A tryptophan flanked by glutamines on a helix is the landmark of this site on the target, a GIY-YIG domain-containing protein. Facing it is a helical minibinder of 87 residues.

Target sequence: MEEGWLYIVCNKRNGTLYLGVTSHLQQRIWQHREGLIEGFSKKYGCSRLVWTQHFSNLHDARQREWQMKKWKRAWKIELIEKDNPGWRDLWDDLNR

Starting binder: LIQSIKFWANQFAVFVEALRRARNNPARRKELLRKFLRALKKVIREAPKKSARKIARKIAKEVKKAQRTGKLDEKKVLKLIKELKKQ

Backbone model:
């Protein structure tokens, strides 16, 4: 079973949020940062990784993504701030 | 170089695919080629293995040629990327 990551990238603190799922988090975030992911996230400059959750099974990450896409914006912000109150870019943590 | 050579080889393959998708968009191709070359220069400057730096230089030569001609020799570049992954 392939593992997966659910993640949120944003353009600034309290800014535009993009929710995504991937089997290769480090590669996907680098691609966001380089503007290689076409669509909404590129249009609004969403490249700062502010939250992520690992799943041992990609299917579970996709199911969680489906649920969270229905969430109110405020709930996504609460989730981010619970573990990352400063909205710190987590990209460097992936490089460790 | 913080990331592995395999990581960078994968990203180079992503640039080739992005260029393929942008075949009818000259402005986007110019931007992609500039970014591709920037990533290649990082590997050339920072990769610890001499063999990896040499392969990255060969890829960079193709990208520079594509900047002048507008067309990347994708078959040659993908072969070089495959060789890079073996480093």

However plausible, all structures and binding effects here are computed, not measured.

Initially, binder Phe7, Trp8, Gln11 and Phe15, on the first helix, surround target Trp30. Binder Arg28 and Lys35, on the second, reach toward target Glu38 and Glu34. Substitutions always alter the binder, and each mutant is built from the baseline, the best design so far, which stays in place until outperformed.

## Mutant 1

Problem: How does Lys35→Tyr with Arg38→Lys compare with the baseline in affinity?

Solution: It is predicted to fall short. Lys35 hydrogen-bonds to the backbone of target Glu34, which Arg38 only brushes. The mutant cannot be placed reliably, but losing a positive charge beside a glutamate may hurt.

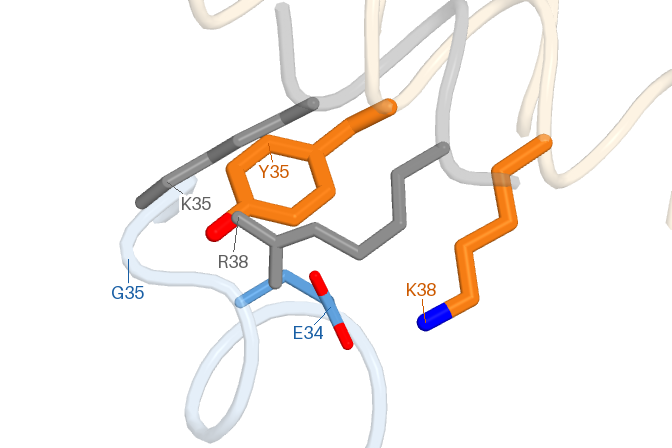
Lys35→Tyr and Arg38→Lys near target Glu34 and Gly35, with old side chains gray, new ones orange and target residues blue. Dashes in these pictures mark polar contacts in a single prediction; a bond that most other predictions lack is treated as absent in the text.

## Mutant 2

Problem: Do Gln3→Asn and Phe7→Asn make the binder stickier?

Solution: No, less sticky in the prediction. Gln3 hydrogen-bonds to target Gln26 and Asn95, while Phe7 rests against target Gln26, Gln27 and Trp30. The new arrangement is uncertain, but asparagine has neither glutamine's reach nor phenylalanine's broad face.

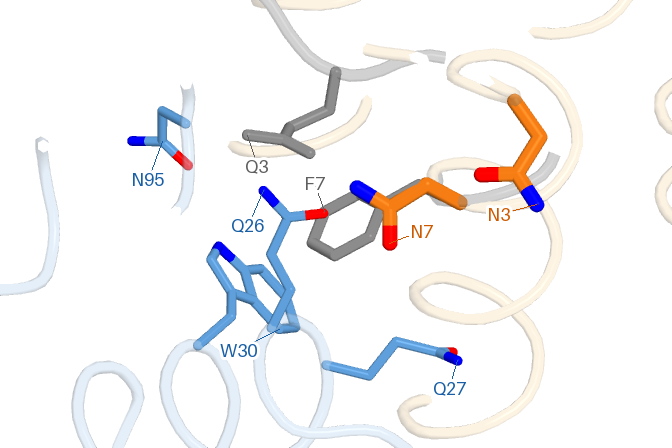
Gln3→Asn and Phe7→Asn, overlaid on the earlier pose, near target Gln26, Gln27, Trp30 and Asn95.

## Mutant 3

Problem: Is binding enhanced by Gln11→Tyr and Val14→Met?

Solution: No, predicted binding is diminished. Gln11 hydrogen-bonds to target Gln27 and Gln31, and Val14 grazes target Gln31 and Leu36. Larger side chains may crowd this face, though no dependable structure confirms it.

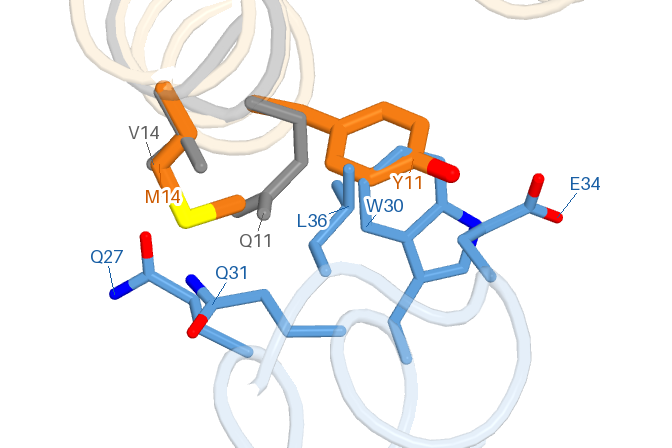
Gln11→Tyr and Val14→Met, overlaid on the earlier pose, near target Gln27, Trp30, Gln31 and Leu36.

## Mutant 4

Problem: How does Phe7→Leu with Lys35→Arg measure up to the baseline?

Solution: Its computed affinity falls short, and its placement is unclear. Leucine may cover target Trp30 less fully than a ring does, or arginine may fit target Glu34 differently.

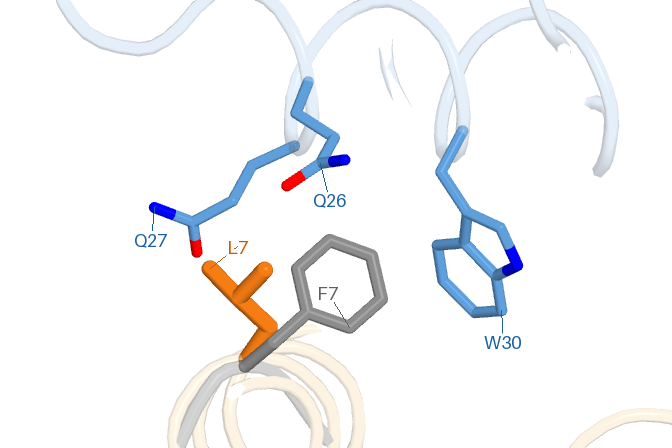
Phe7→Leu, overlaid on the earlier pose, beside target Gln26, Gln27 and Trp30.

## Mutant 5

Problem: Is the binder stickier with Gln3→Pro and Arg68→Lys?

Solution: No, it is modelled as less sticky, with no settled orientation. Arg68 has no lasting target contact, so suspicion falls on proline, which cannot reproduce glutamine's hydrogen bonds to target Gln26 and Asn95.

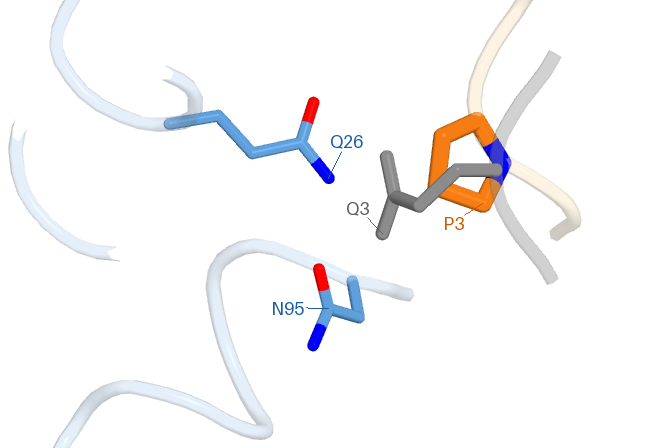
Gln3→Pro beside target Gln26 and Asn95.

## Mutant 6

Problem: Do Phe15→Leu and Ala18→Val enhance binding?

Solution: Yes, predicted binding is enhanced. Phe15 lies against target Trp30 and Leu36. Leu15 keeps only the latter, which Val18 now brushes. Elsewhere, binder Lys35 gains a salt bridge to target Glu34, and binder Gln3 loses its hydrogen bond to target Gln26. The helix may be settling differently against the nonpolar patch. Both substitutions carry forward.

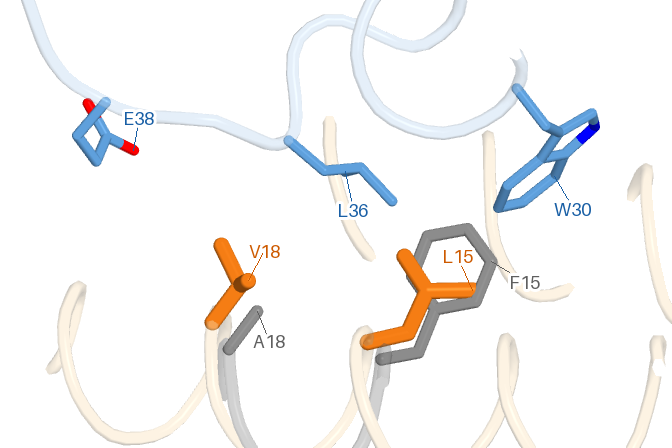
Phe15→Leu and Ala18→Val near target Trp30, Leu36 and Glu38.

## Mutant 7

Problem: How does Gln3→Leu with Gln11→Gly compare in affinity?

Solution: It is predicted to outperform the baseline. Position 3 trades a hydrogen bond to target Asn95 for packing against target Gln26. Position 11 gives up its bonds to target Gln27 and Gln31, and binder Asn10 also releases target Gln27. However, binder Leu15 now reaches target Trp30, so closer nonpolar packing may outweigh the lost bonds. Both substitutions join the baseline.

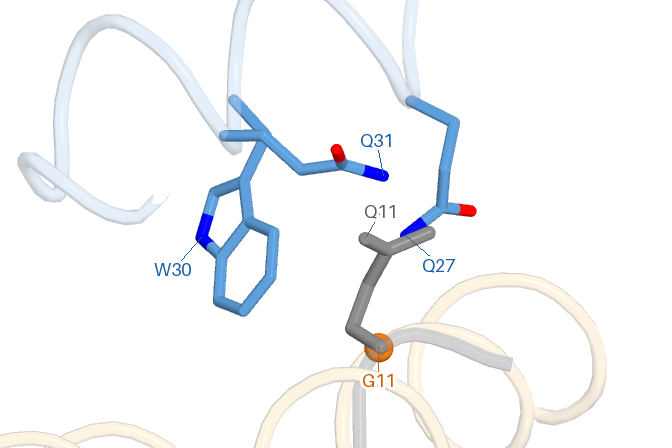
Gln11→Gly facing target Gln27, Trp30 and Gln31.

## Mutant 8

Problem: Do Gly11→Asn and Pro26→Lys make the binder stickier?

Solution: No, it is computed to be about equally sticky, so neither is kept. Where glycine makes only glancing contact, Asn11 leans on target Trp30 and hydrogen-bonds to target Gln31. Binder Asn10 regains target Gln27, but binder Leu15 loses target Trp30, perhaps cancelling the gains. Position 26 stays off the interface.

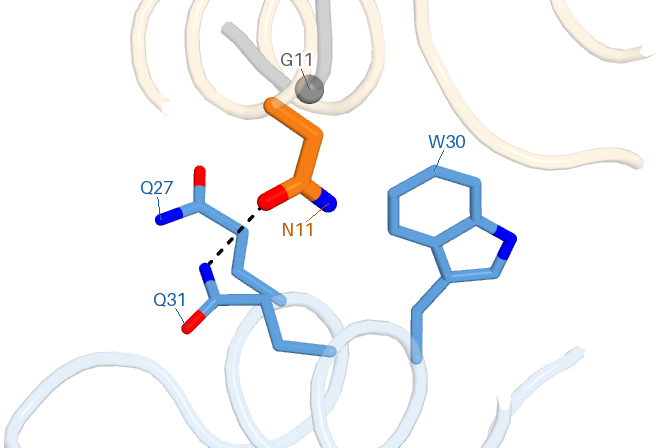
Gly11→Asn facing target Gln27, Trp30 and Gln31.

## Mutant 9

Problem: Is binding enhanced by Phe7→Leu and Lys35→Asn?

Solution: No, predicted binding is greatly diminished, and no trustworthy complex emerges. The ring against target Trp30 and the long, charged side chain at target Glu34 disappear together, so either loss could be responsible.

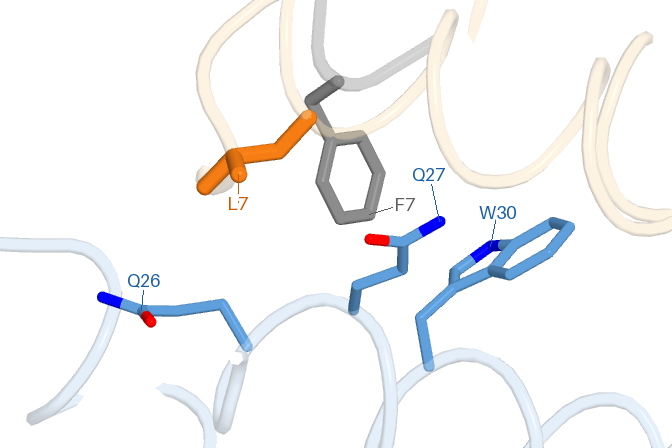
Phe7→Leu beside target Gln26, Gln27 and Trp30.

## Mutant 10

Problem: How do Ile2→Pro, Pro26→Lys and Ala47→Gly together compare with the baseline?

Solution: They far outperform it in predicted affinity. Ile2 has no persistent contact in the baseline, whereas Pro2 skims target Gln26, Asn95 and Arg96. The backbone of binder Leu1 now hydrogen-bonds to target Gln26 and to the backbones of target Leu94 and Arg96, while binder Leu3 leaves target Gln26.

Proline's rigidity may shape the binder's first residues to pair with the target's tail. Positions 26 and 47 make no steady contact, but indirect contributions remain possible. All three substitutions carry forward.

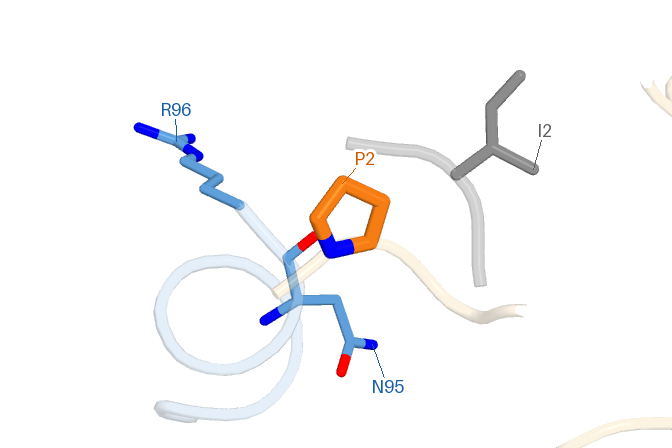
Ile2→Pro near target Asn95 and Arg96, with the old binder overlaid on the new pose.

## Mutant 11

Problem: Is the binder stickier with Gly11→Leu and Ala39→Leu?

Solution: No, it is expected to be far less sticky. Both small residues lightly touch target Trp30. Leucines may overfill the space around that ring, although the resulting geometry is unresolved.

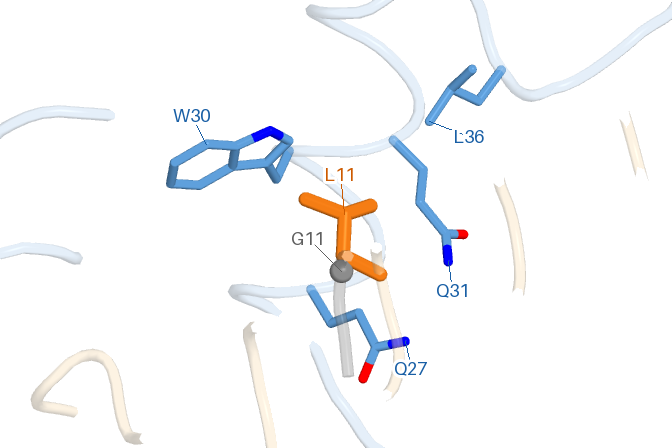
Gly11→Leu near target Gln27, Trp30, Gln31 and Leu36.

## Mutant 12

Problem: Do Leu1→Met and Val14→Ser enhance binding?

Solution: No, computed binding is diminished. Met1 preserves leucine's backbone hydrogen bonds. Val14 packs against target Gln31, whereas Ser14 only grazes that area, making the smaller, polar serine the likelier cause.

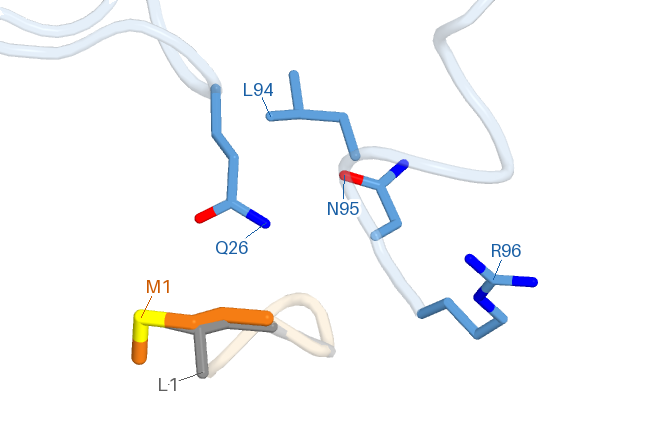
Leu1→Met near target Gln26, Leu94, Asn95 and Arg96.

## Mutant 13

Problem: How does affinity fare with Leu1→Phe, Gly11→Asn and Arg28→Gly?

Solution: It is predicted to fall far short of the baseline. Phe1 loses the bonds to the target's tail, and Gly28 loses arginine's salt bridge to target Glu38 and hydrogen bond to the backbone of target Gly35. Binder Lys35 also loses its salt bridge. Asn11 makes the same trade as in mutant 8, suggesting that the damage comes mainly from the other substitutions.

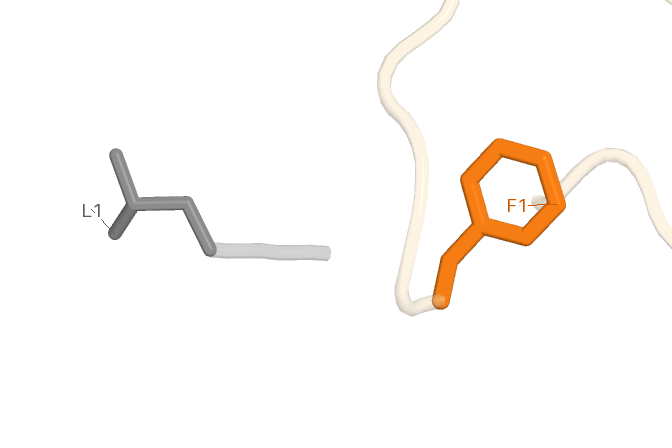
Leu1→Phe, with the old binder overlaid on the new pose and no target residue near enough to draw.

## Mutant 14

Problem: Do Leu3→Phe and Leu15→Phe make the binder stickier?

Solution: No, far less sticky in the model. Leu3 by now nestles against target Trp91 and Asn95, contacts that Phe3 lacks. Phe15 retains target Trp30 and Leu36, but binder Leu1 loses its bond to target Leu94, and binder Lys35 its salt bridge. The extra bulk may shift the whole binder.

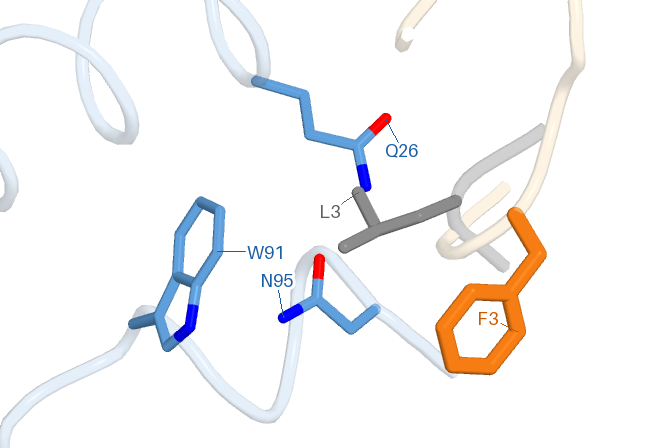
Leu3→Phe near target Gln26, Trp91 and Asn95.

## Mutant 15

Problem: Is binding enhanced by Leu1→Val, Lys35→Arg and Ala39→Leu?

Solution: No, predicted binding is sharply diminished. The original residues meet the target's tail, Glu34 and Trp30, respectively, and the new contacts cannot be established. Ala39→Leu also appears in mutant 11, hinting at crowding without proving it.

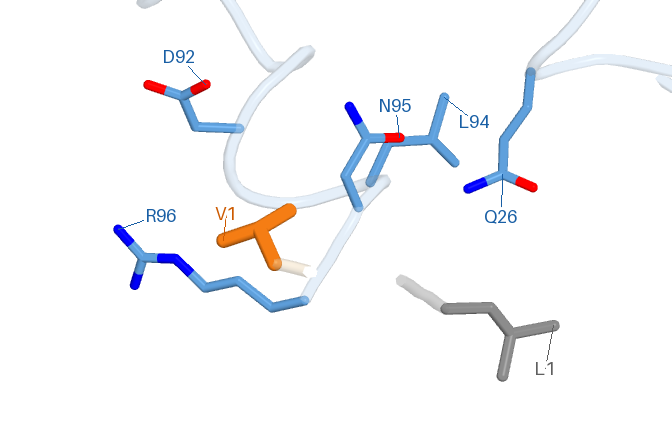
Leu1→Val, overlaid on the earlier pose, near target Gln26, Leu94 and Arg96.

## Mutant 16

Problem: How does Leu1→Ser with Leu15→Ile compare with the baseline?

Solution: Its modelled affinity falls short. Ile15 keeps the packing against target Trp30 and Leu36, but Ser1 merely brushes target Asn95 and Arg96. Losing leucine's backbone hydrogen bonds is the likelier explanation.

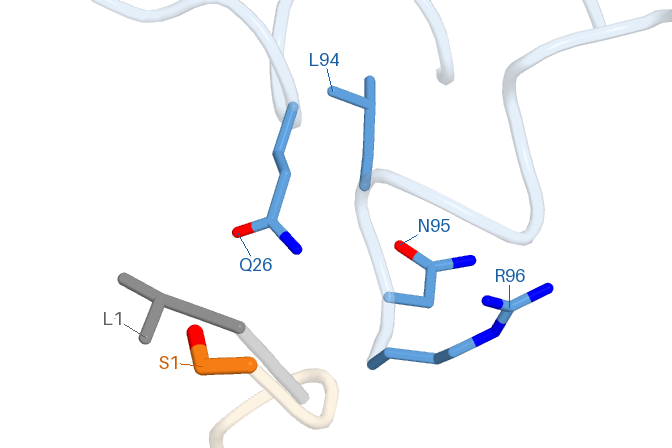
Leu1→Ser near target Gln26, Leu94, Asn95 and Arg96.

## Mutant 17

Problem: Is the binder stickier with Phe7→Asp and Leu15→Val?

Solution: No, it is predicted to be much less sticky, and it finds no convincing fit. Aspartate would bring a charge that is costly to bury against target Trp30, while valine may be too short to span target Trp30 and Leu36.

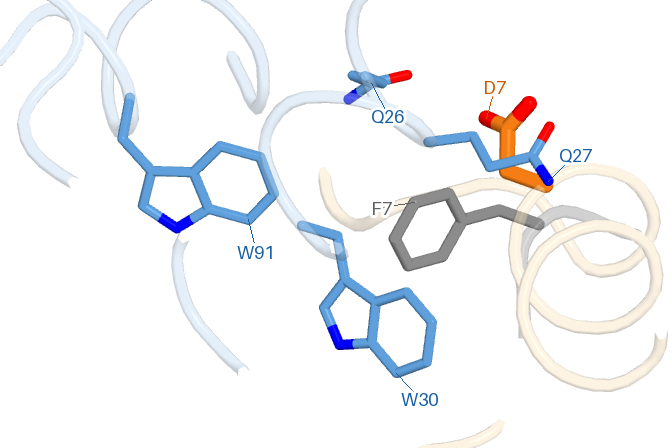
Phe7→Asp near target Gln26, Gln27, Trp30 and Trp91.

## Mutant 18

Problem: Do Phe7→Thr, Val18→Tyr and Arg28→Gly enhance binding?

Solution: No, computed binding is greatly diminished. The mutant removes the ring against target Trp30, adds bulk near target Leu36 and deletes the charge paired with target Glu38. Its structure is too uncertain to show which matters most.

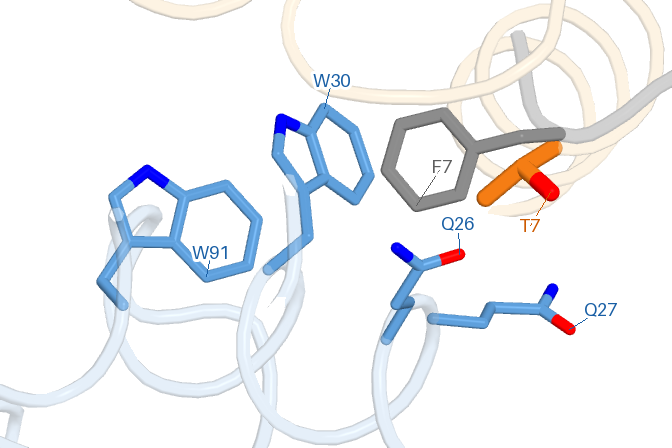
Phe7→Thr near target Gln26, Gln27, Trp30 and Trp91.

## Mutant 19

Problem: How does Arg28→Asp with Lys35→Arg compare in affinity?

Solution: It is predicted to fall short of the baseline. Asp28 loses target Gly35 and Glu38, and the glutamate may repel it. Arg35 keeps the salt bridge to target Glu34 but not lysine's packing or hydrogen bond. A new bond from the backbone of binder Phe7 to target Gln27 apparently cannot compensate.

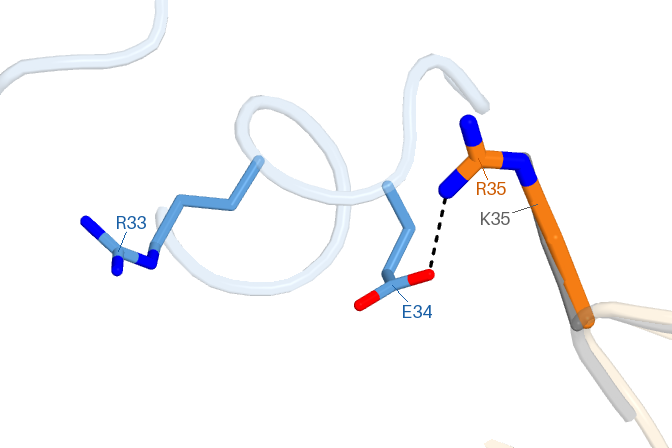
Lys35→Arg beside target Arg33 and Glu34.

## What the target wants

The best design is mutant 10, predicted to bind far better than the start, with a confidently modelled interface. It carries Ile2→Pro, Gln3→Leu, Gln11→Gly, Phe15→Leu, Ala18→Val, Pro26→Lys and Ala47→Gly.

Final binder: LPLSIKFWANGFAVLVEVLRRARNNKARRKELLRKFLRALKKVIREGPKKSARKIARKIAKEVKKAQRTGKLDEKKVLKLIKELKKQ

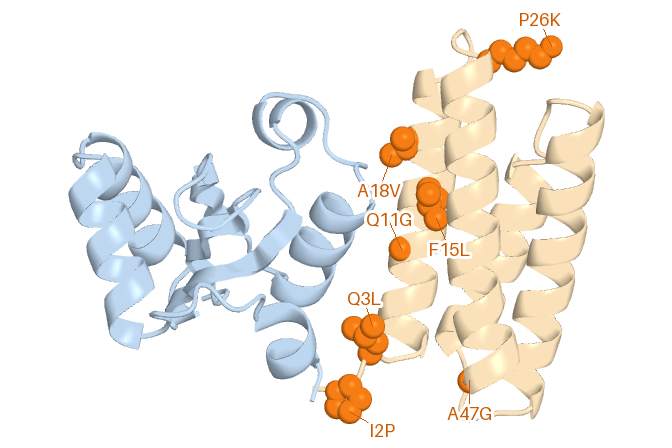
The final complex, with the target pale blue, the binder pale orange and side chains that differ from the start as orange spheres.

The predictions favor a nonpolar cover for target Trp30, made of aromatic binder Phe7 and Trp8 together with Leu15, which also meets target Leu36. Nearby, they favor binder Val14 against target Gln31 and small residues at binder positions 11 and 39.

At one edge, they favor binder Leu1 and Pro2, with the leucine's backbone bonded to the target's tail, and binder Leu3 against target Trp91 and Asn95. At the other, they favor positive charges: binder Arg28 for target Glu38, and binder Lys35 and Arg38 for target Glu34.

Because substitutions always come in groups, these individual preferences are inferences. With that caution, the predictions argue against replacing binder Phe7, removing the positive charge at binder positions 28 or 35, putting phenylalanine at 1 or 3, or adding bulky side chains at 11 or 39.